The target, a PerC family transcriptional regulator from Enterobacteriaceae: MNDAVSDDRSGKLSDAIAEQLEQKGLWRRAAGRWLVVLDGIADEKLREVVALRRNYCQRMAAGIKPDTRLSGG

The starting antibody Fv: VH: EVQLVESGGGLVQPGGSLRLSCAASGFTIRKQGMHWVRQAPGKGLEWVAYILAKVGDKYYADSVKGRFTISADTSKNTAYLQMNSLRAEDTAVYYCARSPEYYDENDEDIDGFDYWGQGTLVTVSS VL: DIQMTQSPSSLSASVGDRVTITCRASQSIHDDLAWYQQKPGKAPKLLIYSADNLQSGVPSRFSGSRSGTDFTLTISSLQPEDFATYYCQQDHNYFLTFGQGTKVEIK

The predicted pose of the binder on its target:
């Protein structure tokens, strides 16, 4: 039996509460929830992914439609 | 016990400047939304500005954009409102208020301004 | 720019009356609406958050409801201490707005 040394926390990229808020169009609350998710992540790559998802929620909550410069860097 | 205490209000001439302070106790402002709300004499409430110090987010009402700057000093647990180019219509009682955020394991699902300070009066008069 | 239209601007009622105050949002805001009570010379106090959730320590005679973009604050049996001005406020986006306020006077 192989032993698994590392524990993959990539499931934190999928947060049911934040996604439900996004589906309802509650973008400001979703942005807040993604900050909670971000606080639970140590991996820098995953942190960047969550930060970008929060930034998208913020733009939606501010009434700023995404554009290529803001969403892609 | 959560408390917010505003200070720095006073009488100032048009075109002048004031800096308001909002000292917080009973919680750490870094992870909470901090707001300024004003109320002109005999009038309703008008939202002015917001900061979330943890990430540096700031938003302003159009009526003050370019003239007012919200900031926070997390080491002093204090939010500030720098008001420049003051006008007579800026005359108001200025409140600071807290909006909870969902970013710790004890988050309450509260939306709105759950704590307010007592207010500080700013009078802009020639 | 989300505008909150609050009505009536004032009302008079007797102790024991059922009082209803309404706010209409200029667009859909889901349940992102709070109600505040303000007494003369005091800071506002949160009564209702997320349209219909009663804040801790607020008497159960206060309730909130939503129908589409119409929101209602109800005081089921008005008490003398309920003399105040009431405000709704949306926080659907980062550019928060308040209704104009409703002054409730006790006859």
């Amino acid at each position: 039996m192989n032993d698994a040394v590392s524990d993959d926390r990539s499931g934190k990229l999928s947060d049911a509460i934040a996604e439900q808020l996004e589906q309802k169009g509650l973008w400001r609350r979703a942005a807040g929830r993604w900050l909670v998710v971000l606080d639970g992540i140590a991996d820098e790559k995953l942190r960047e992914v969550v930060a970008l998802r929060r930034n998208y929620c913020q733009r939606m909550a501010a009434g700023i439609k995404p554009d290529t410069r803001l969403s892609g860097g | 016990e959560v408390q917010l205490v505003e200070s720095g209000g006073g009488l100032v001439q048009p075109g002048g400047s004031l800096r308001l302070s909002c000292a917080a106790s009973g919680f750490t402002i870094r992870k909470q939304g901090m707001h300024w709300v004003r109320q002109a004499p005999g009038k309703g409430l008008e939202w002015v500005a917001y900061i979330l110090a943890k990430v540096g987010d700031k938003y302003y009402a159009d009526s003050v954009k370019g003239r007012f700057t919200i900031s926070a000093d997390t080491s002093k647990n204090t939010a500030y409102l720098q008001m420049n180019s003051l006008r007579a219509e800026d005359t108001a009682v200025y409140y600071c208020a807290r909006s909870p955020e969902y970013y710790d394991e004890n988050d309450e699902d509260i939306d709105g301004f759950d704590y307010w300070g007592q207010g500080t009066l700013v009078t802009v008069s020639s | 720019d989300i505008q909150m239209t609050q009505s009536p601007s004032s009302l008079s009622a007797s102790v024991g009356d059922r009082v209803t105050i309404t706010c209409r949002a200029s667009q859909s805001i889901h349940d992102d609406l709070a109600w505040y009570q303000q007494k003369p010379g005091k800071a506002p106090k949160l009564l209702i958050y997320s349209a219909d959730n009663l804040q801790s320590g607020v008497p159960s005679r206060f309730s909130g409801s939503r129908s589409g973009t119409d929101f209602t604050l109800t005081i089921s049996s008005l008490q003398p201490e309920d003399f105040a001005t009431y405000y709704c406020q949306q926080d659907h986006n980062y550019f928060l707005t308040f209704g104009q306020g409703t002054k409730v006077e006790i006859k």

The site was mostly helical. Its arginines met binder aspartates: target Arg28 paired with heavy Asp111 and light Asp91, target Arg29 with light Asp31 and Asp32, and target Arg54 with heavy Asp57. Target Asp39 drew heavy Lys31 and Lys54, while binder rings covered target Leu26, Leu35, Val36, Ala61 and Ala62. Numbering is sequential along each chain. All structures and binding changes here were computed by modelling each variant, and none was measured.

Round 1 put leucine in place of heavy Tyr103, which rested on target Leu35, and methionine in place of light Asn93, which grazed target Arg28 and Ala61. Computed binding went down from the starting design. The variant had no reliable modelled placement, so the contacts could not show which swap mattered.

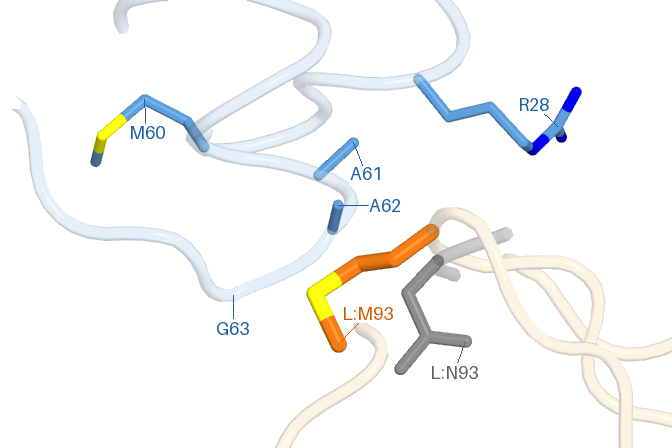
Methionine (orange) in place of light Asn93 (gray), with target Arg28, Ala61 and Ala62 (blue). Dashes in these pictures mark polar contacts in a single prediction; a bond that most other predictions lack is treated as absent in the text.

Round 2 tried glutamate at the same peripheral light Asn93, plus glutamine in place of light His30, which lay against target Leu26. This variant was predicted to bind far more weakly than the start, and no convincing complex emerged. Losing the ring over target Leu26 may have hurt, or light Asn93 may help shape its loop.

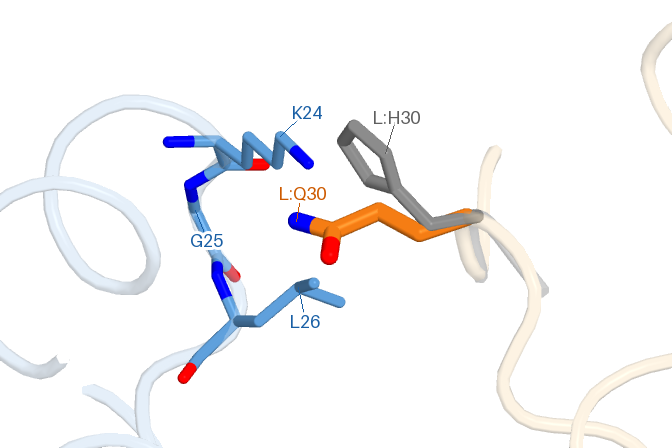
Glutamine in place of light His30, beside target Lys24, Gly25 and Leu26.

In round 3, tryptophan went in place of heavy Val55, which brushed target Leu35 and Arg54, and valine in place of heavy Asp107, which had no lasting contact. The pair scored below the start, with its docking uncertain. Crowding by the bulky indole and loss of an acid facing a basic site were both plausible causes.

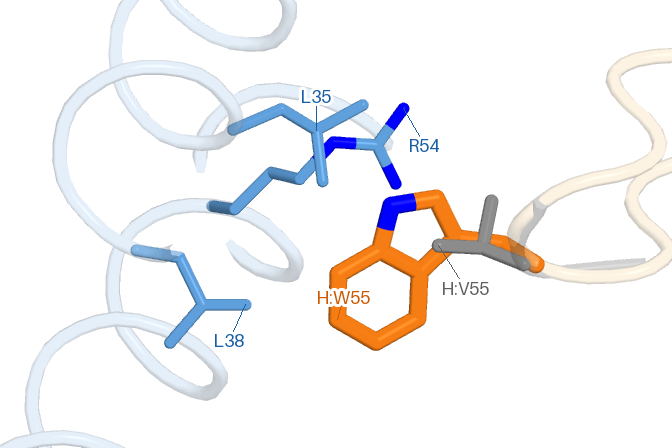
Tryptophan in place of heavy Val55, with target Leu35, Leu38 and Arg54.

Round 4 put glutamine in place of heavy Tyr103, the ring on target Leu35, and arginine in place of light Ser50, which just reached target Arg29. Computed binding went up, making this the best design so far. Heavy Gln103 only skimmed target Val36, while light Arg50 lay against target Arg29 despite their like charges. Arginines can stack when nearby acids offset the repulsion, as light Asp31 and Asp32 may have done, but neither swap could be credited alone.

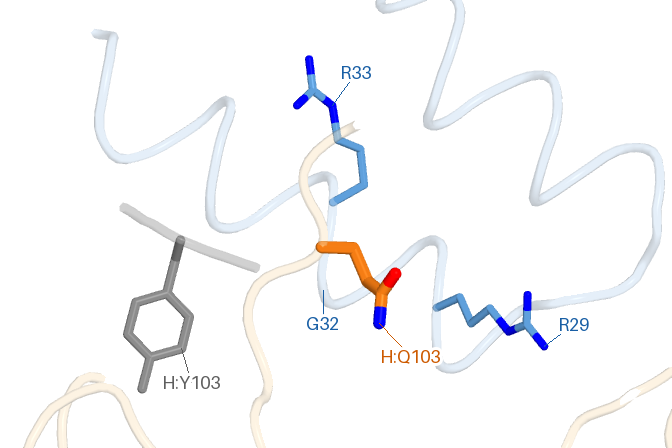
Glutamine in place of heavy Tyr103, with target Arg29, Gly32 and Arg33.

With both swaps carried forward, round 5 tried arginine in place of heavy Tyr102 and isoleucine in place of light Tyr94. The heavy tyrosine had covered target Leu35, Val36 and Asp39, hydrogen bonding to the last, and the light one had covered target Arg28, Gln58 and Ala61. The result scored far below the best design so far and could not be placed reliably. Removing two broad rings probably stripped away much of the packing.

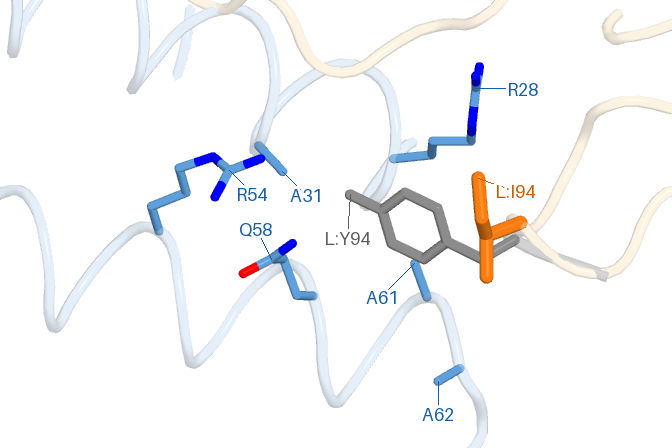
Isoleucine in place of light Tyr94, among target Arg28, Gln58, Ala61 and Ala62.

Round 6 introduced serine in place of heavy Asp104, at the fringe of target Arg33 and Val36, and glutamine in place of light Asp91, a salt bridge partner of target Arg28. Together they were expected to enhance affinity, and both were kept. Heavy Ser104 made a backbone hydrogen bond with target Arg33, and light Gln91 made one with target Arg28. The old salt bridge was apparently dispensable, perhaps because heavy Glu101 paired with that arginine in this design.

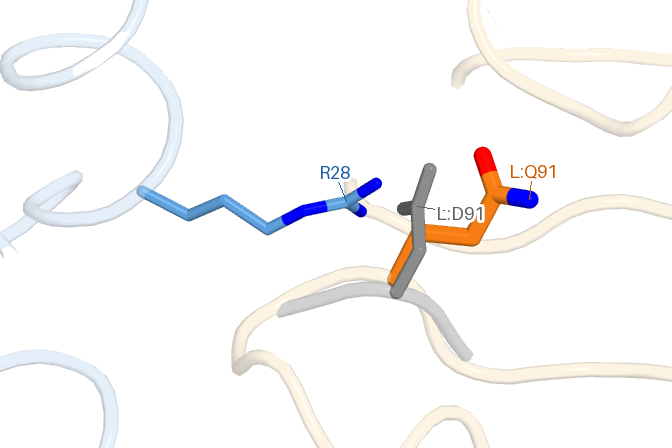
Glutamine in place of light Asp91, next to target Arg28.

By round 7, heavy Gln103 lay along target Arg29, Gly32 and Arg33, with a main-chain hydrogen bond to the glycine. Aspartate went in its place, and histidine in place of light Tyr94, the ring over target Arg28, Gln58 and Ala61. Computed binding went down. Heavy Asp103 held no steady contact, and light His94 hydrogen bonded to the backbone of target Gln58 but left target Arg28. The salt bridges from heavy Lys31 and Glu101 also disappeared. Despite some gains elsewhere, both replacements may have been too short.

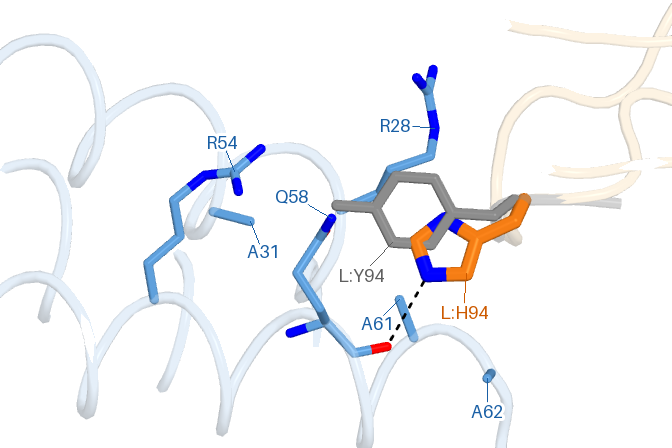
Histidine in place of light Tyr94, with target Arg28, Gln58, Ala61 and Ala62.

Round 8 put glycine in place of heavy Asp57, which bonded to target Arg54 and Gln58, and glutamate in place of light Asp32, which paired with target Arg29. The variant was predicted to bind more weakly than the best design so far. Light Glu32 kept its salt bridge and reached target Leu26, but heavy Gly57 lost both partners, and the heavy Lys31 and Glu101 bridges broke. The glycine looked the likelier cause.

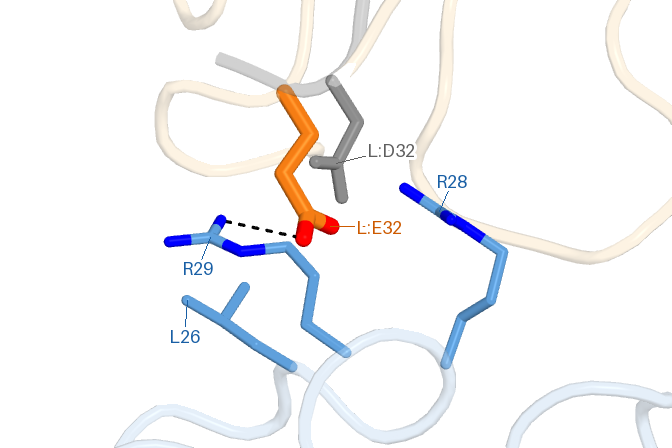
Glutamate in place of light Asp32, near target Leu26, Arg28 and Arg29.

Round 9 tested glutamine in place of heavy Tyr102, on target Leu35, Val36 and Asp39, with aspartate in place of light Tyr94, on target Arg28, Gln58 and Ala61. Computed binding went down sharply, leaving no trustworthy structure. Smaller polar side chains presumably could not cover these partly nonpolar patches as the rings had.

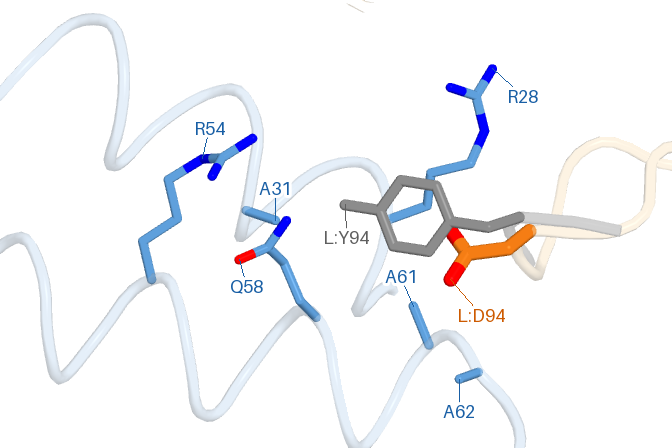
Aspartate in place of light Tyr94, with target Arg28, Arg54, Gln58 and Ala61.

In round 10, proline went in place of heavy Leu52, in faint contact with target Leu35 and Arg54, and arginine in place of light Tyr94, against target Arg28, Gln58 and Ala61. This was expected to reduce affinity greatly, and the binding mode was unresolved. Proline could have distorted CDR-H2, and arginine could have been repelled by target Arg28 and Arg54.

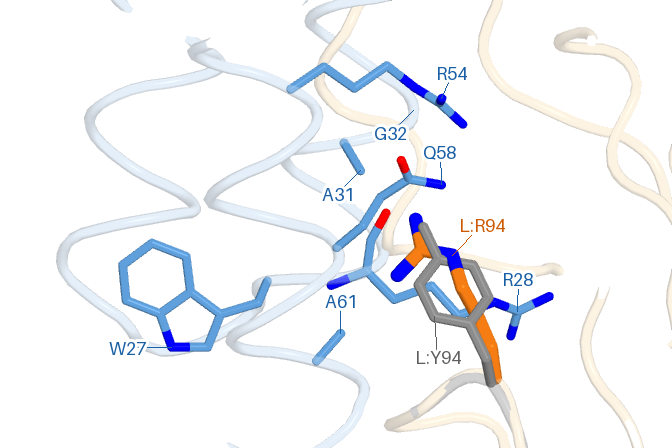
Arginine in place of light Tyr94, amid target Arg28, Arg54, Gln58 and Ala61.

Round 11 made one swap, glycine in place of heavy Asp109, which had no persistent contact with the target. It scored far below the best design so far and gave no dependable pose. The contacts did not explain this. Glycine may have loosened the long CDR-H3 loop, or the acid may have attracted the basic site from a distance.

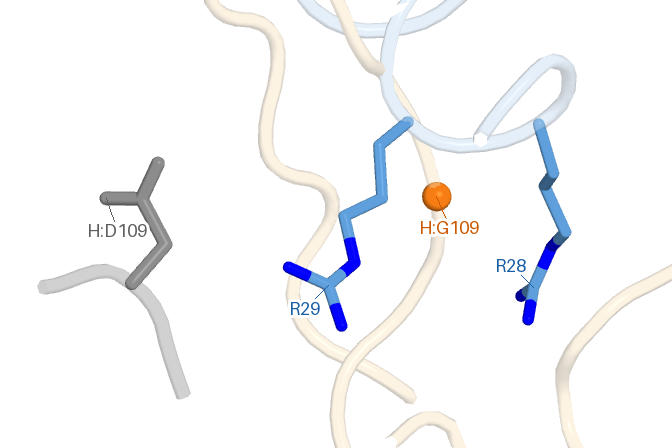
Glycine in place of heavy Asp109, with target Arg28 and Arg29.

Round 12 put tyrosine in place of heavy Ser104, which had a backbone hydrogen bond with target Arg33. The variant was predicted to bind more tightly and became the best design so far. Heavy Tyr104 kept that bond and settled onto target Val36, while new hydrogen bonds joined heavy Gln103 to target Arg33 and light Tyr94 to target Gln58. The gain belonged to this one swap, probably because the ring buried nonpolar surface without giving up the polar contact.

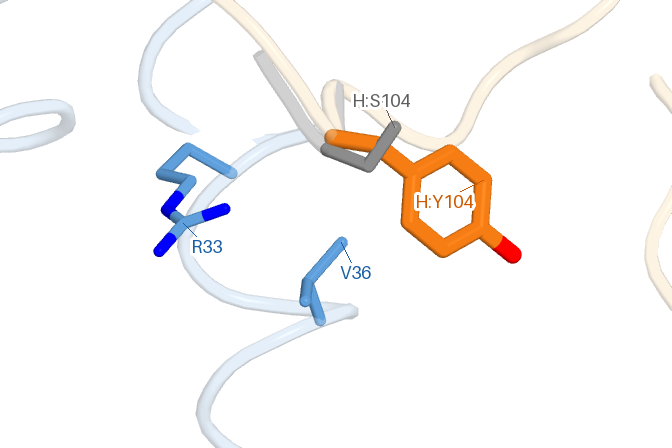
Tyrosine in place of heavy Ser104, beside target Arg33 and Val36.

Building on that, round 13 tried threonine in place of heavy Asp57, the partner of target Arg54 and Gln58, and tyrosine in place of light His30, on target Leu26. Computed binding went down steeply. Heavy Thr57 hydrogen bonded to both partners but could form no salt bridge, and light Tyr30 stayed on target Leu26 while bonding to the backbone of target Lys24. The binder shifted, losing the heavy Lys31 and Glu101 bridges and the packing of heavy Tyr102 on target Asp39. Those losses likely outweighed the new bonds.

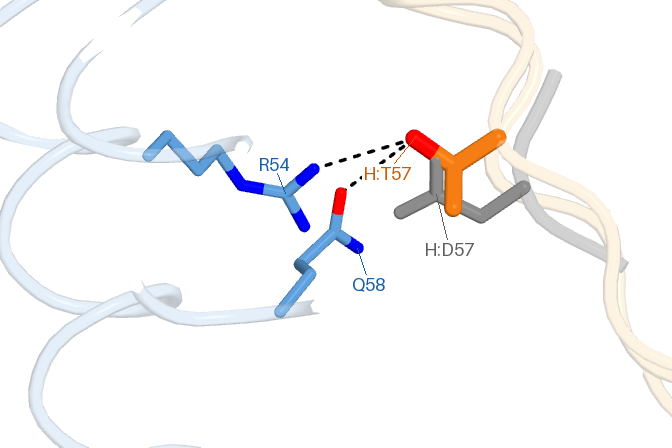
Threonine in place of heavy Asp57, with target Arg54 and Gln58.

Round 14 put isoleucine in place of heavy Leu52, at the edge of target Leu35 and Arg54. It scored below the best design so far. Its own contacts stayed marginal, and heavy Tyr50 gained a hydrogen bond to target Arg28. However, heavy Lys31 and Tyr102 lost contacts with target Asp39, and heavy Gln103 lost its bond to target Gly32. Branching nearer the backbone may have nudged the neighbouring loops.

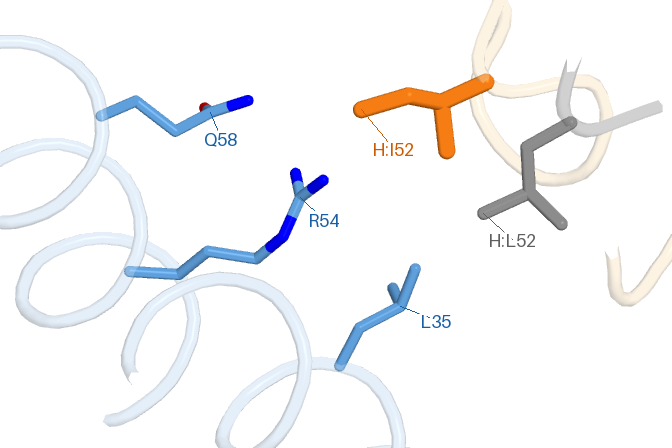
Isoleucine in place of heavy Leu52, near target Leu35, Arg54 and Gln58.

Round 15 tried tyrosine in place of heavy Lys54, which formed a salt bridge with target Asp39. Computed binding was essentially unchanged, and the lysine stayed. The tyrosine hydrogen bonded to that aspartate and leaned on target Leu35 and Leu38, while heavy Gln103 lost its bond to target Arg33. The added packing seemed to balance the polar losses.

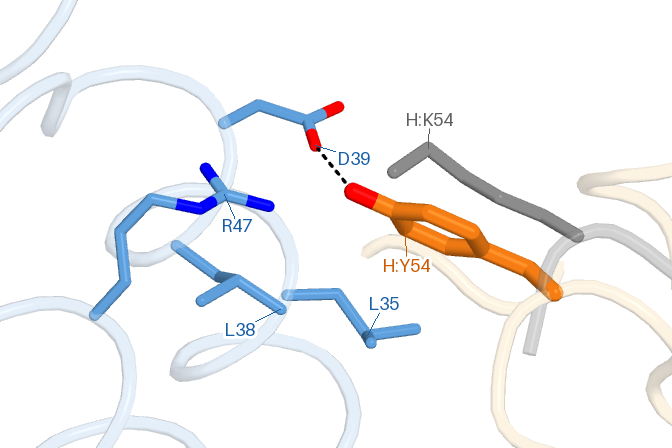
Tyrosine in place of heavy Lys54, with target Leu35, Leu38 and Asp39.

The best design overall came from round 12 and was predicted to bind far more tightly than the start, with a confidently modelled interface. It carried heavy Gln103 and Tyr104 with light Arg50 and Gln91.

Its sequence: VH: EVQLVESGGGLVQPGGSLRLSCAASGFTIRKQGMHWVRQAPGKGLEWVAYILAKVGDKYYADSVKGRFTISADTSKNTAYLQMNSLRAEDTAVYYCARSPEYQYENDEDIDGFDYWGQGTLVTVSS VL: DIQMTQSPSSLSASVGDRVTITCRASQSIHDDLAWYQQKPGKAPKLLIYRADNLQSGVPSRFSGSRSGTDFTLTISSLQPEDFATYYCQQQHNYFLTFGQGTKVEIK

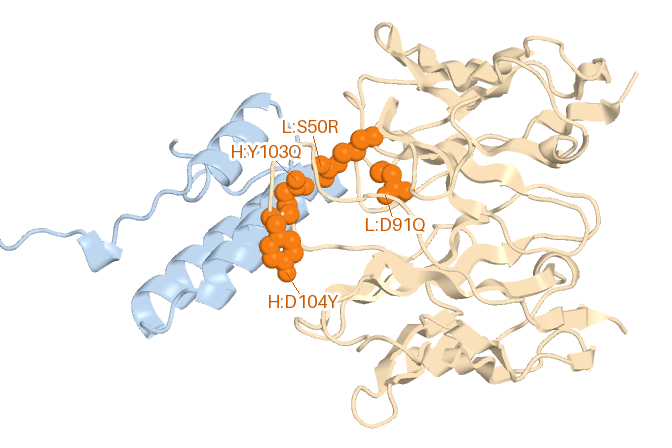
The whole final complex, with the target pale blue, the binder pale orange and the changed side chains as orange spheres.

The predictions favored tyrosines over the target's nonpolar patches: heavy Tyr102 on target Leu35 and Val36, heavy Tyr104 on target Val36, and light Tyr94 across target Arg28, Gln58 and Ala61. Around them they favored complementary charge, with heavy Asp57 at target Arg54, heavy Glu101 at target Arg28, and light Asp31, light Asp32 and heavy Asp107 at target Arg29. Target Asp39 took heavy Lys31 and either lysine or tyrosine at heavy 54. Not every position near an arginine needed an acid, since the best design had hydrogen-bonding glutamines at heavy 103 and light 91, and even an arginine at light 50.

The predictions disfavored every variant that replaced heavy Tyr102 or Asp57, or light Tyr94, His30 or Asn93, although those swaps always came in pairs. The cleanest warnings were glycine at heavy 109 and isoleucine at heavy 52, each of which lowered computed binding alone, at a position that hardly met the target.